The target is the bacterial ubiquinone/menaquinone biosynthesis C-methyltransferase UbiE.

Target sequence: MNENIFNGIADIYDKYRPSYPSSLFSYLCSDIGINFHTTIADIGSGTGILSKKLLNICNCVYAVEPNDDMRKIAESNLSHKNNFISIRATAESTTLPEHCIDYITAAQSFHWFNRKLFKIECQRILKDKGRVILIWNCRQEDNQIVQAIDSISREFCPDFSGASCGMRGEKNSGDYCDFFIGDYETKSFYNPIIFNKESFLGLHQSASYCPDRRDENYTKYIDSLSIFFDTNCKNGRLRLENNTHCYIGYV

Starting nanobody, numbered sequentially along the chain: EVQVVESGGGLVQPGGSLRLSCAASGFTSLYRISRIAWYRQAPGNQHERVAIIAESGRTQYRDSVKGRFTISRDNAKNTGYLQMNSLKSEDTAVYYCATRLVMRINGEIGITYWGQGTQVTVSS

The two are predicted to dock like this:
């Protein structure tokens, strides 16, 4: 029941969530060795944006997601595919059998897991040579467009603390030494987000820090974003500089 | 189901004080409260925001209540508070708590739940 709090919002989330670049999947196939014999557990899979892409390059994806609304969207989109298996579970207790998974993926979600318990669960379900792949979309914080959008959000959104990287404004990304054993690989992929006006406003209207519609700052916030888009777009499109970062290692 | 319940309203004389409480329940540890806000509505008027507090502790106040009202929150109890001092007849309204929940795993989207309101009446 409580896992259903986001009824109706999951569709909006799925519609406006940025995707992952084709170069990531090329790298996973050519350099990491994911192929049609590979079994993947996609942990914190949400509405299945990453799972959908993984299904095209591997044998089987177990999509693990506790939230019923997000999982139902993934099931609606992907259950027709024989190699998609939907699991109602948490990252810390996936219910998957021991030693059955070649790779674990966690995209935009790892910072929410109990890191210690998740590591133990990864060790349990991974095959002997299995690895964990952490994936992040991170806006280029030095970019002037990114900074301007953040400034608008800080002005009108009292609980805005930064939205450009899943690491929540703390030390960014590179300190996984307490999670991975030994060296781990890092790779970055250029992945700009291209908006039209509808998708630009829709993303921000759906954001957790967006003022409520009855709040006096709501109209001011949306109007400021609308003016910003109109002023900075080219041919009806606005480019937001973003990179996809991938961290791969043994646990 | 998610429930937001206000309490602490009542009748008070000008210059008096009241403390409103806003208790949120009906959700698991998969969720957290990103912000709590108090709104008020007097008869014939539109809703107006009185105060807001983010999870970080950052606050904002309506100019007419600055220095008199203090918003706070207790994250362990999922409860917000509005301490209202030096009350004036102009503060008479139904006060509504708005609590915004975000999923702990993915805090990028949220949903706001509103209480039913609590009456505050300031008259001699």
């Amino acid at each position: 029941m409580n896992e259903n709090i986001f009824n109706g919002i999951a569709d909006i989330y799925d519609k406006y969530r940025p995707s992952y670049p084709s170069s990531l999947f090329s790298y996973l196939c050519s350099d990491i060795g994911i192929n049609f014999h590979t079994t993947i557990a996609d942990i914190g899979s949400g509405t299945g944006i990453l799972s959908k892409k993984l299904l095209n390059i591997c044998n089987c994806v177990y999509a693990v997601e506790p939230n019923d609304d997000m999982r139902k969207i993934a099931e609606s989109n992907l259950s027709h595919k024989n190699n998609f298996i939907s699991i109602r579970a948490t990252a810390e207790s996936t219910t998957l059998p021991e030693h059955c998974i070649d790779y674990i993926t966690a995209a935009q979600s790892f910072h929410w897991f109990n890191r210690k318990l998740f590591k133990i669960e990864c060790q349990r379900i991974l095959k002997d040579k299995g690895r964990v792949i952490l994936i992040w979309n991170c806006r280029q914080e030095d970019n002037q467009i990114v900074q301007a959008i953040d400034s608008i959000s800080r002005e009108f959104c009292p609980d805005f603390s930064g939205a450009s990287c899943g690491m929540r404004g703390e030390k960014n990304s590179g300190d996984y030494c307490d999670f991975f054993i030994g060296d781990y690989e890092t790779k970055s992929f250029y992945n700009p987000i291209i908006f039209n006006k509808e998708s630009f406003l829709g993303l921000h209207q759906s954001a957790s820090y967006c003022p409520d519609r009855r709040d006096e700052n709501y109209t001011k916030y949306i109007d400021s974003l609308s003016i910003f888009f109109d002023t900075n777009c080219k041919n009806g499109r606005l480019r937001l500089e973003n990179n996809t970062h991938c961290y791969i290692g043994y646990v | 189901e998610v429930q937001v319940v206000e309490s602490g309203g009542g009748l008070v004389q000008p210059g008096g004080s009241l403390r409103l409480s806003c208790a949120a329940s009906g959700f698991t540890s998969l969720y957290r409260i990103s912000r709590i806000a108090w709104y008020r509505q007097a008869p014939g008027n539109q809703h107006e925001r009185v105060a807001i507090i983010a999870e970080s502790g950052r606050t904002q106040y309506r100019d007419s209540v600055k220095g008199r009202f203090t918003i706070s929150r207790d994250n362990a109890k999922n409860t917000g508070y509005l301490q209202m001092n030096s009350l004036k007849s102009e503060d008479t309204a139904v006060y509504y708590c708005a609590t915004r929940l975000v999923m702990r795993i993915n805090g990028e989207i949220g949903i706001t739940y509103w209480g039913q309101g609590t009456q505050v009446t300031v008259s001699s």

All structures and effects on binding described here come from computation, and none has been measured in an experiment.

Round 1 makes the replacement I105E in the nanobody's CDR3, where Ile105 rests against the target's Trp112 and hydrogen-bonds to it through the backbone. The variant is predicted to bind more tightly and becomes the template, the design on which subsequent replacements are made. Glu105 has no steady contact with the target. Elsewhere, binder Tyr39 and Gln60 gain contacts, while binder Tyr31 loses a hydrogen bond and Arg62 a salt bridge. This mixed exchange does not explain the improvement.

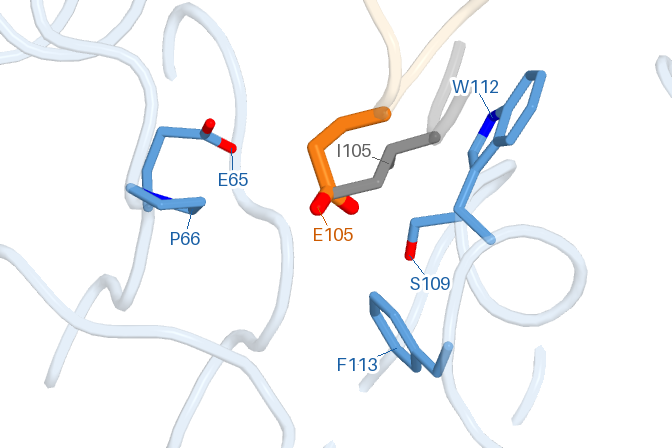
I105E, with the old side chain in gray, the new one in orange, and target residues including Pro66, Trp112 and Phe113 in blue. Dashes in these pictures mark polar contacts in a single prediction; the text follows the consensus of the predictions, so the two can differ.

Round 2 tries V102P, at a CDR3 valine that only grazes target Ser208. Predicted binding is much weaker, and the template keeps its valine. The variant cannot be placed on the target with confidence. Proline restricts the backbone and removes its amide hydrogen, so it may be incompatible with the shape the loop takes here.

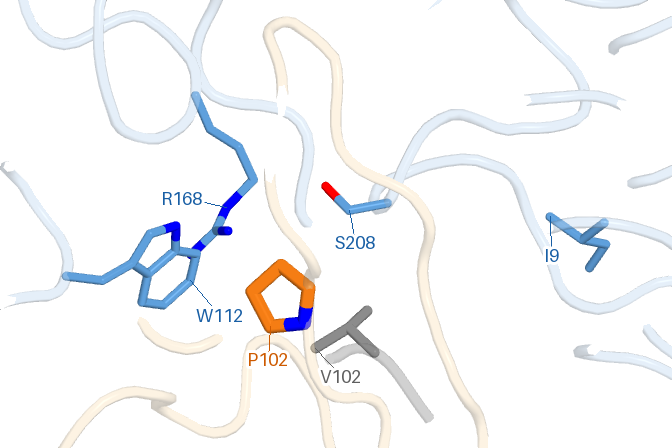
V102P, shown with target Ile9, Trp112, Arg168 and Ser208.

In round 3, G107P replaces a CDR3 glycine whose backbone hydrogen-bonds to target Ser208. This design is predicted to bind more tightly and takes over as the template. Pro107 keeps the hydrogen bond and lays its ring against target Trp112. Binder Glu105 now meets that tryptophan too, and binder Leu101 reaches target Ile9, although other contacts lapse, including binder Arg32's with Trp112. The proline probably steadies the turn while offering a nonpolar surface to the indole ring.

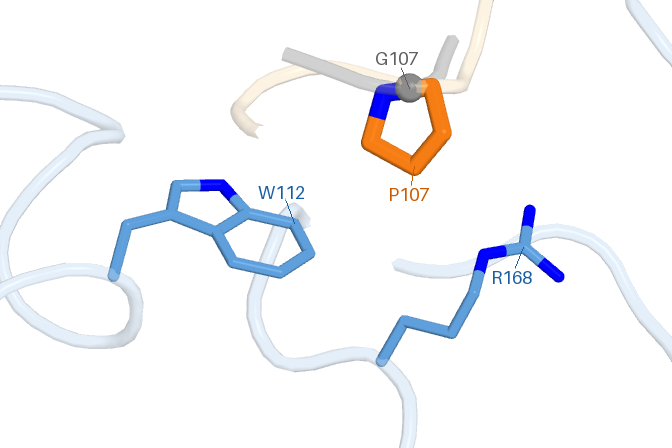
G107P beside target Trp112 and Arg168.

Round 4 moves to CDR1 with L30D, where the leucine lies against target Asn67. Tighter binding is predicted, so Asp30 joins the template. The aspartate touches the same asparagine, and no other contact changes. A small charged side chain may suit this polar loop better than a hydrophobic one, but the contacts alone do not account for the gain.

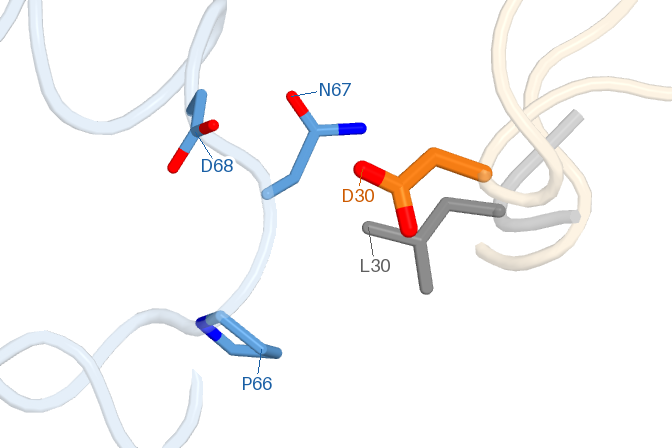
L30D next to target Pro66, Asn67 and Asp68.

Round 5 tests R100N in CDR3. Arg100 hydrogen-bonds to the backbone of target Ala207 and Ser208 and also leans on Ser208. The variant is predicted to bind much more weakly and is set aside. Asn100 makes only a glancing contact with Ser208, and the hydrogen bonds are gone. Asparagine can donate hydrogen bonds too, but it appears too short to reach the backbone of this target loop.

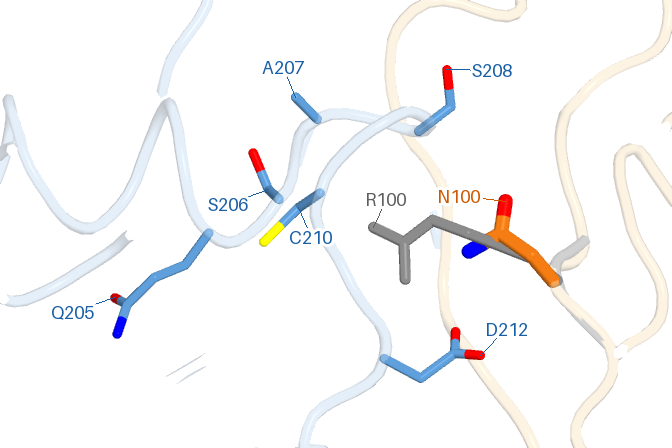
R100N with target residues including Ala207, Ser208 and Asp212.

The replacement in round 6 is T112Y, at a CDR3 threonine that sits against target Asp212 and hydrogen-bonds to it. Modelled binding weakens sharply, and binder Thr112 stays. The tyrosine still touches Asp212 but forms no hydrogen bond to it. Binder Arg35 loses its salt bridge to that aspartate and its bond to the backbone of target Cys210, and binder Tyr39 loses its bond to Asp212. The bulky ring seems to disturb a polar network, which a new bond from binder Trp114 to Asp212 does not make up for.

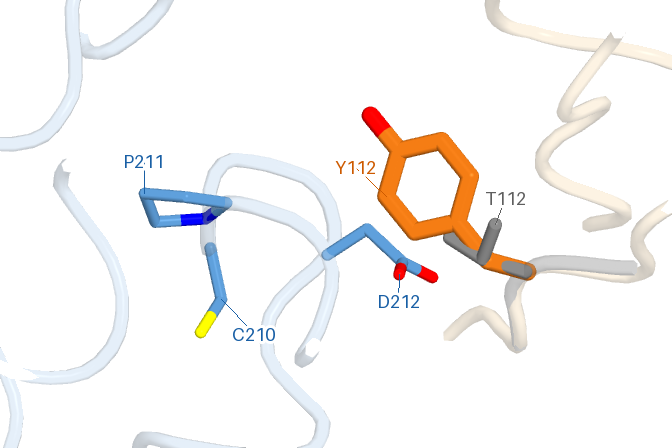
T112Y alongside target Cys210, Pro211 and Asp212.

Round 7 applies P107N to the CDR3 proline that contacts target Trp112 and makes a backbone hydrogen bond to target Ser208. The result is predicted to bind more weakly, so the template retains Pro107. Asn107 preserves both interactions, and a few others appear elsewhere. Since proline outperforms both glycine and asparagine, its advantage plausibly lies in its constrained ring more than in simply reaching the tryptophan.

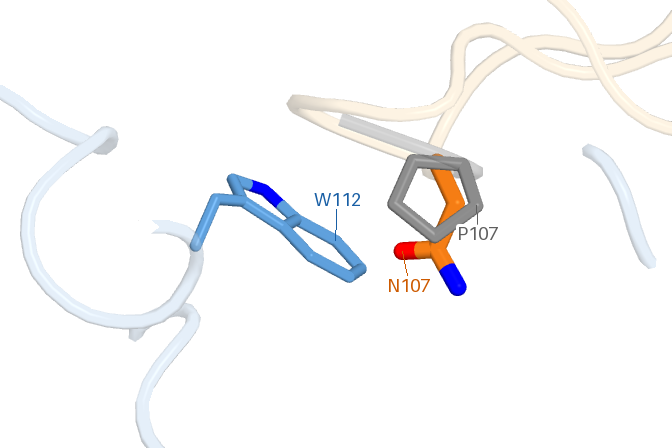
P107N near target Trp112.

Round 8 introduces I111Q in CDR3, where the isoleucine nestles against target Gly8, Ile9 and Ile12. Predicted binding is about the same, and the template is unchanged. Gln111 still covers Ile9 and Ile12 and trades Gly8 for target Asn4, while binder Thr112 and Tyr113 pick up contacts near the target's N-terminus. The methylene groups of glutamine may supply enough surface to stand in for isoleucine.

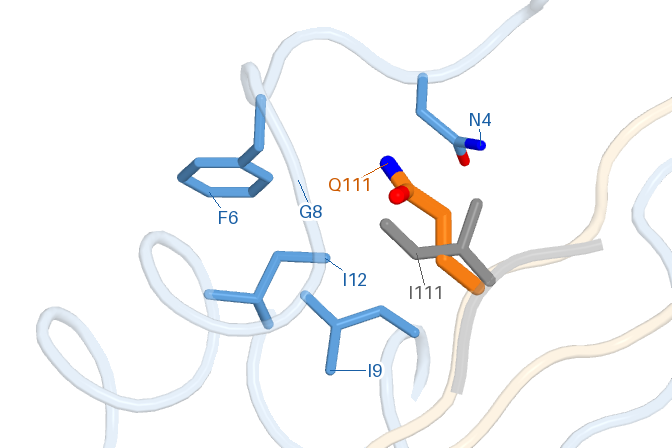
I111Q among target Asn4, Phe6, Gly8, Ile9 and Ile12.

In round 9, E105F changes the CDR3 glutamate, which in the current template touches target Trp112. The variant is predicted to bind about as tightly as before, and Glu105 is kept. Phe105 meets the same tryptophan, and binder Met103 adds a contact with target Ala10. With an acid and an aromatic ring performing alike, charge is unlikely to be what matters. Both lack the branching next to the backbone that the original isoleucine has, which is one possible reading of round 1.

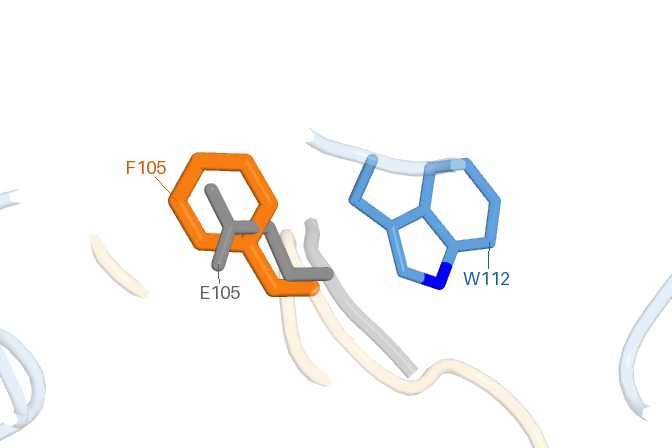
E105F shown with target Trp112.

Round 10 makes A98H at the base of CDR3, where the alanine lightly brushes target Asp212. Binding is expected to be far weaker, and the replacement is dropped. No reliable arrangement of the complex emerges, so there are no new contacts to interpret. A histidine ring may simply be too large for the space at the foot of the loop.

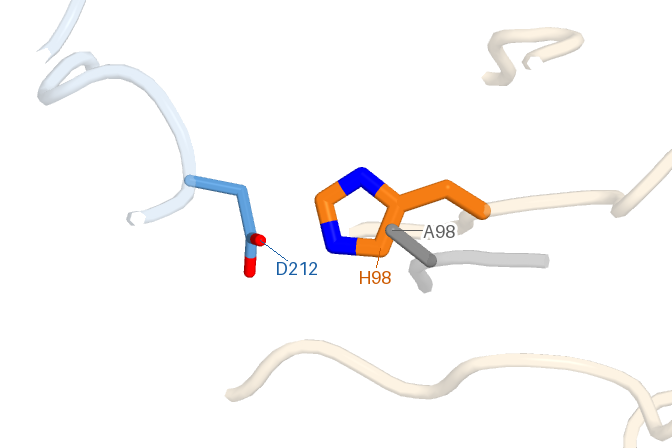
A98H near target Asp212.

Round 11 tries G110L. This CDR3 glycine forms a main-chain hydrogen bond with the main chain of target Ser206. The leucine variant is predicted to bind much more weakly, leaving Gly110 in the template. Its position on the target is too uncertain to assign contacts. The close approach of the two backbones probably leaves little room for a side chain, or calls for a conformation that glycine adopts most easily.

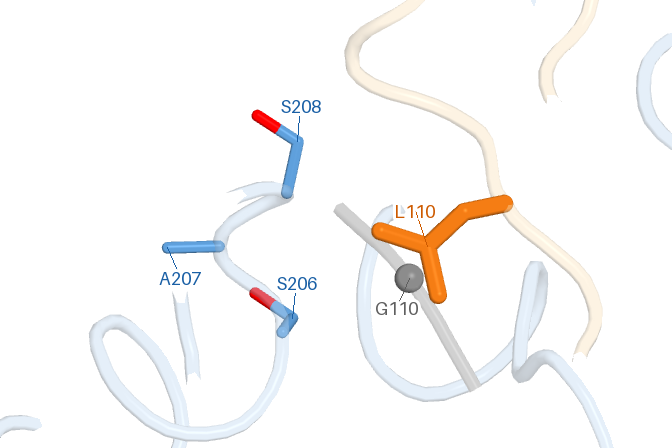
G110L beside target Ser206, Ala207 and Ser208.

Round 12 makes I109F at the neighboring CDR3 position, where the isoleucine contacts target Ile9, Ile12, Tyr13 and Ser206. The design is predicted to bind more tightly and becomes the template. Phe109 gives up Ile9, holds the other contacts and extends to target Tyr16 and Leu203. Binder Asn106 also gains contacts with target Tyr13 and Trp112, as does binder Met103 with target Ala10. The larger ring likely fills this hydrophobic, tyrosine-lined site between helices more completely.

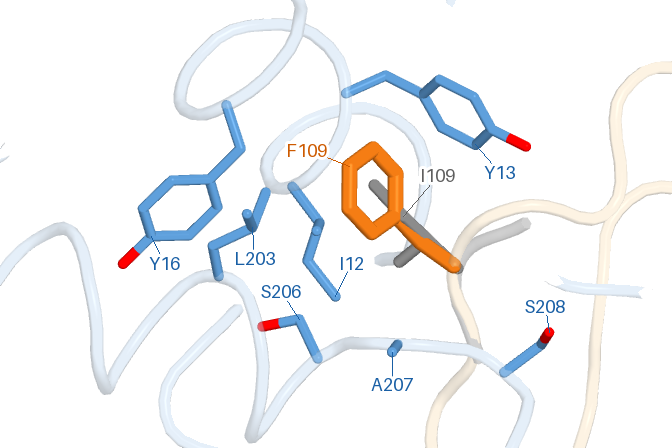
I109F among target residues including Ile12, Tyr13, Tyr16, Leu203 and Ser206.

Round 13 returns to CDR1 with Y31S. Tyr31 rests on target Ile9 and hydrogen-bonds to target Asp69. A large loss of affinity is predicted, and the tyrosine remains. Ser31 finds no lasting partner, and the nanobody shifts on the target, separating binder Asp30 from target Asn67 and binder Tyr39 from target Asp212. Serine keeps a hydroxyl but lacks the ring and the reach, which suggests that tyrosine helps set the orientation of the whole binder.

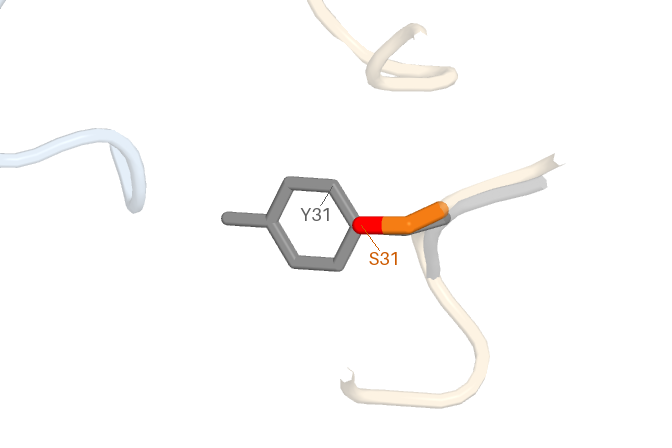
Y31S, with the old binder laid onto the new pose and no target residue close enough to be drawn.

In round 14, Q60M alters a CDR2 glutamine in marginal contact with target Pro158. This variant is predicted to bind far more weakly and is not carried forward. Met60 settles more fully against the proline, but the binder moves, and its Asp30, Tyr31 and Tyr39 lose interactions with target Asn67, Ile9 and Asp212, respectively. New contacts form with target Asp159 and Glu216. The closer local fit apparently comes at the cost of a less favorable placement overall.

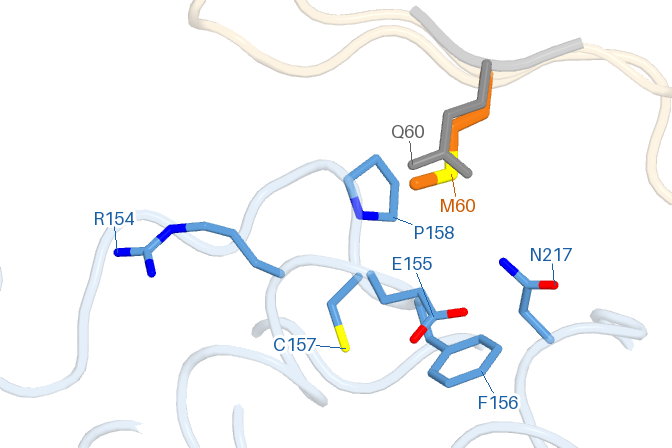
Q60M, with the old binder laid onto the new pose, near target residues including Phe156, Cys157 and Pro158.

Round 15 tests I111A, at the CDR3 isoleucine that now lies against target Asn4, Gly8, Ile9 and Ile12. Computed binding is much weaker, so Ile111 stays. Ala111 only skims target Ile5, Phe6 and Ile9. The binder also changes position, and its Arg35 loses the salt bridge to target Asp212. Given that glutamine is tolerated, this site seems to need side-chain bulk more than strict hydrophobicity.

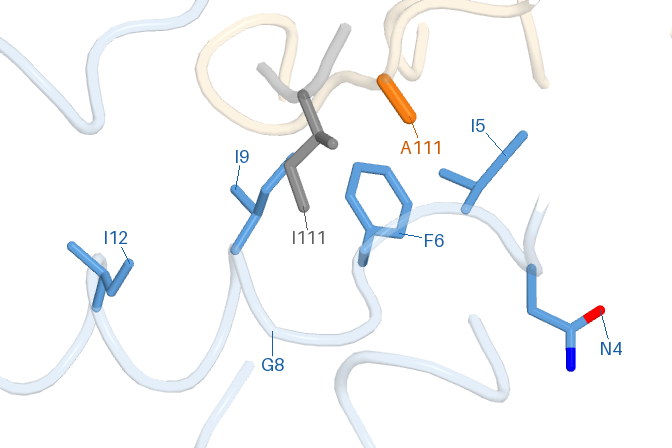
I111A with target Asn4, Ile5, Phe6, Gly8, Ile9 and Ile12.

Round 16 introduces R104S in CDR3, where the arginine makes only faint contact with target Trp112. Predicted binding is essentially unchanged, and the template keeps Arg104. Ser104 touches the tryptophan just as lightly, and binder Trp114 gains a hydrogen bond to target Glu3. Neither length nor positive charge appears to matter much at this position.

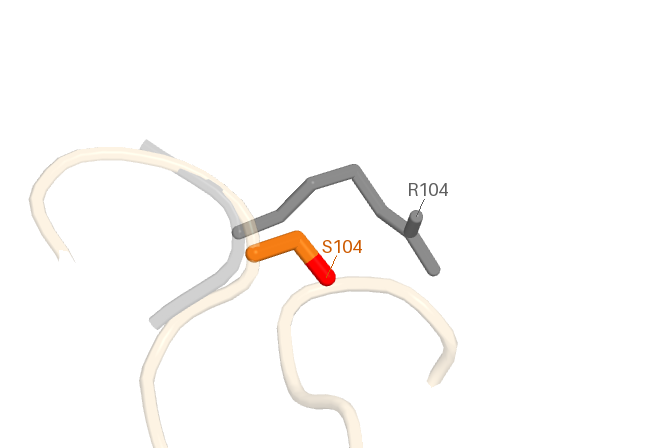
R104S, with no target residue near enough to be drawn.

The best design of the series is the template from round 12. It carries L30D, I105E, G107P and I109F, has a confidently modelled interface, and is predicted to bind much more tightly than the starting nanobody.

Final sequence: EVQVVESGGGLVQPGGSLRLSCAASGFTSDYRISRIAWYRQAPGNQHERVAIIAESGRTQYRDSVKGRFTISRDNAKNTGYLQMNSLKSEDTAVYYCATRLVMRENPEFGITYWGQGTQVTVSS

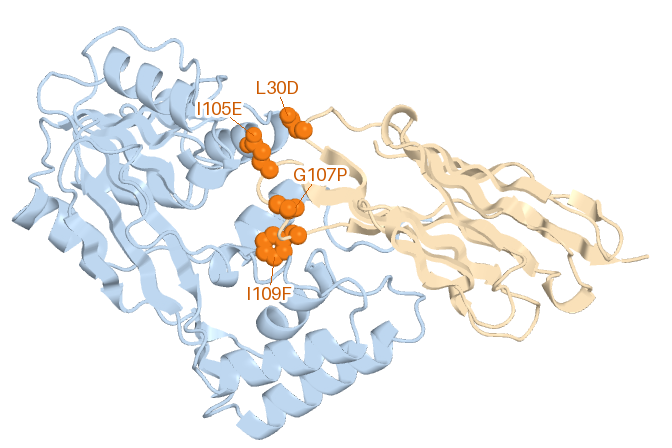
The whole final complex, with the target in pale blue, the binder in pale orange and the side chains that differ from the start as orange spheres.

Against UbiE, the predictions favor a binder whose CDR3 carries most of the interface. They prefer phenylalanine over isoleucine at binder position 109, facing target Ile12, Tyr13, Tyr16 and Leu203, and proline at position 107, against target Trp112. Binder position 111 needs enough bulk to cover target Ile9 and Ile12, which either isoleucine or glutamine provides. In CDR1, they favor Tyr31 spanning target Ile9 and Asp69, and aspartate over leucine at position 30.

Along the target stretch from Ser206 to Asp215, the predictions favor an intact polar network. Binder Gly110 and the long Arg100 hydrogen-bond to the target backbone, while binder Arg35, Tyr39 and the compact Thr112 gather around target Asp212. There is more freedom at binder position 104, which accepts arginine or serine, and at 105, which accepts glutamate or phenylalanine.

The binder changes to avoid, on these predictions, are bulky side chains at positions 98, 110 and 112, shortened ones at 31, 100 and 111, proline at 102 and methionine at 60. An added local contact is of little use if it moves the nanobody away from its contacts elsewhere.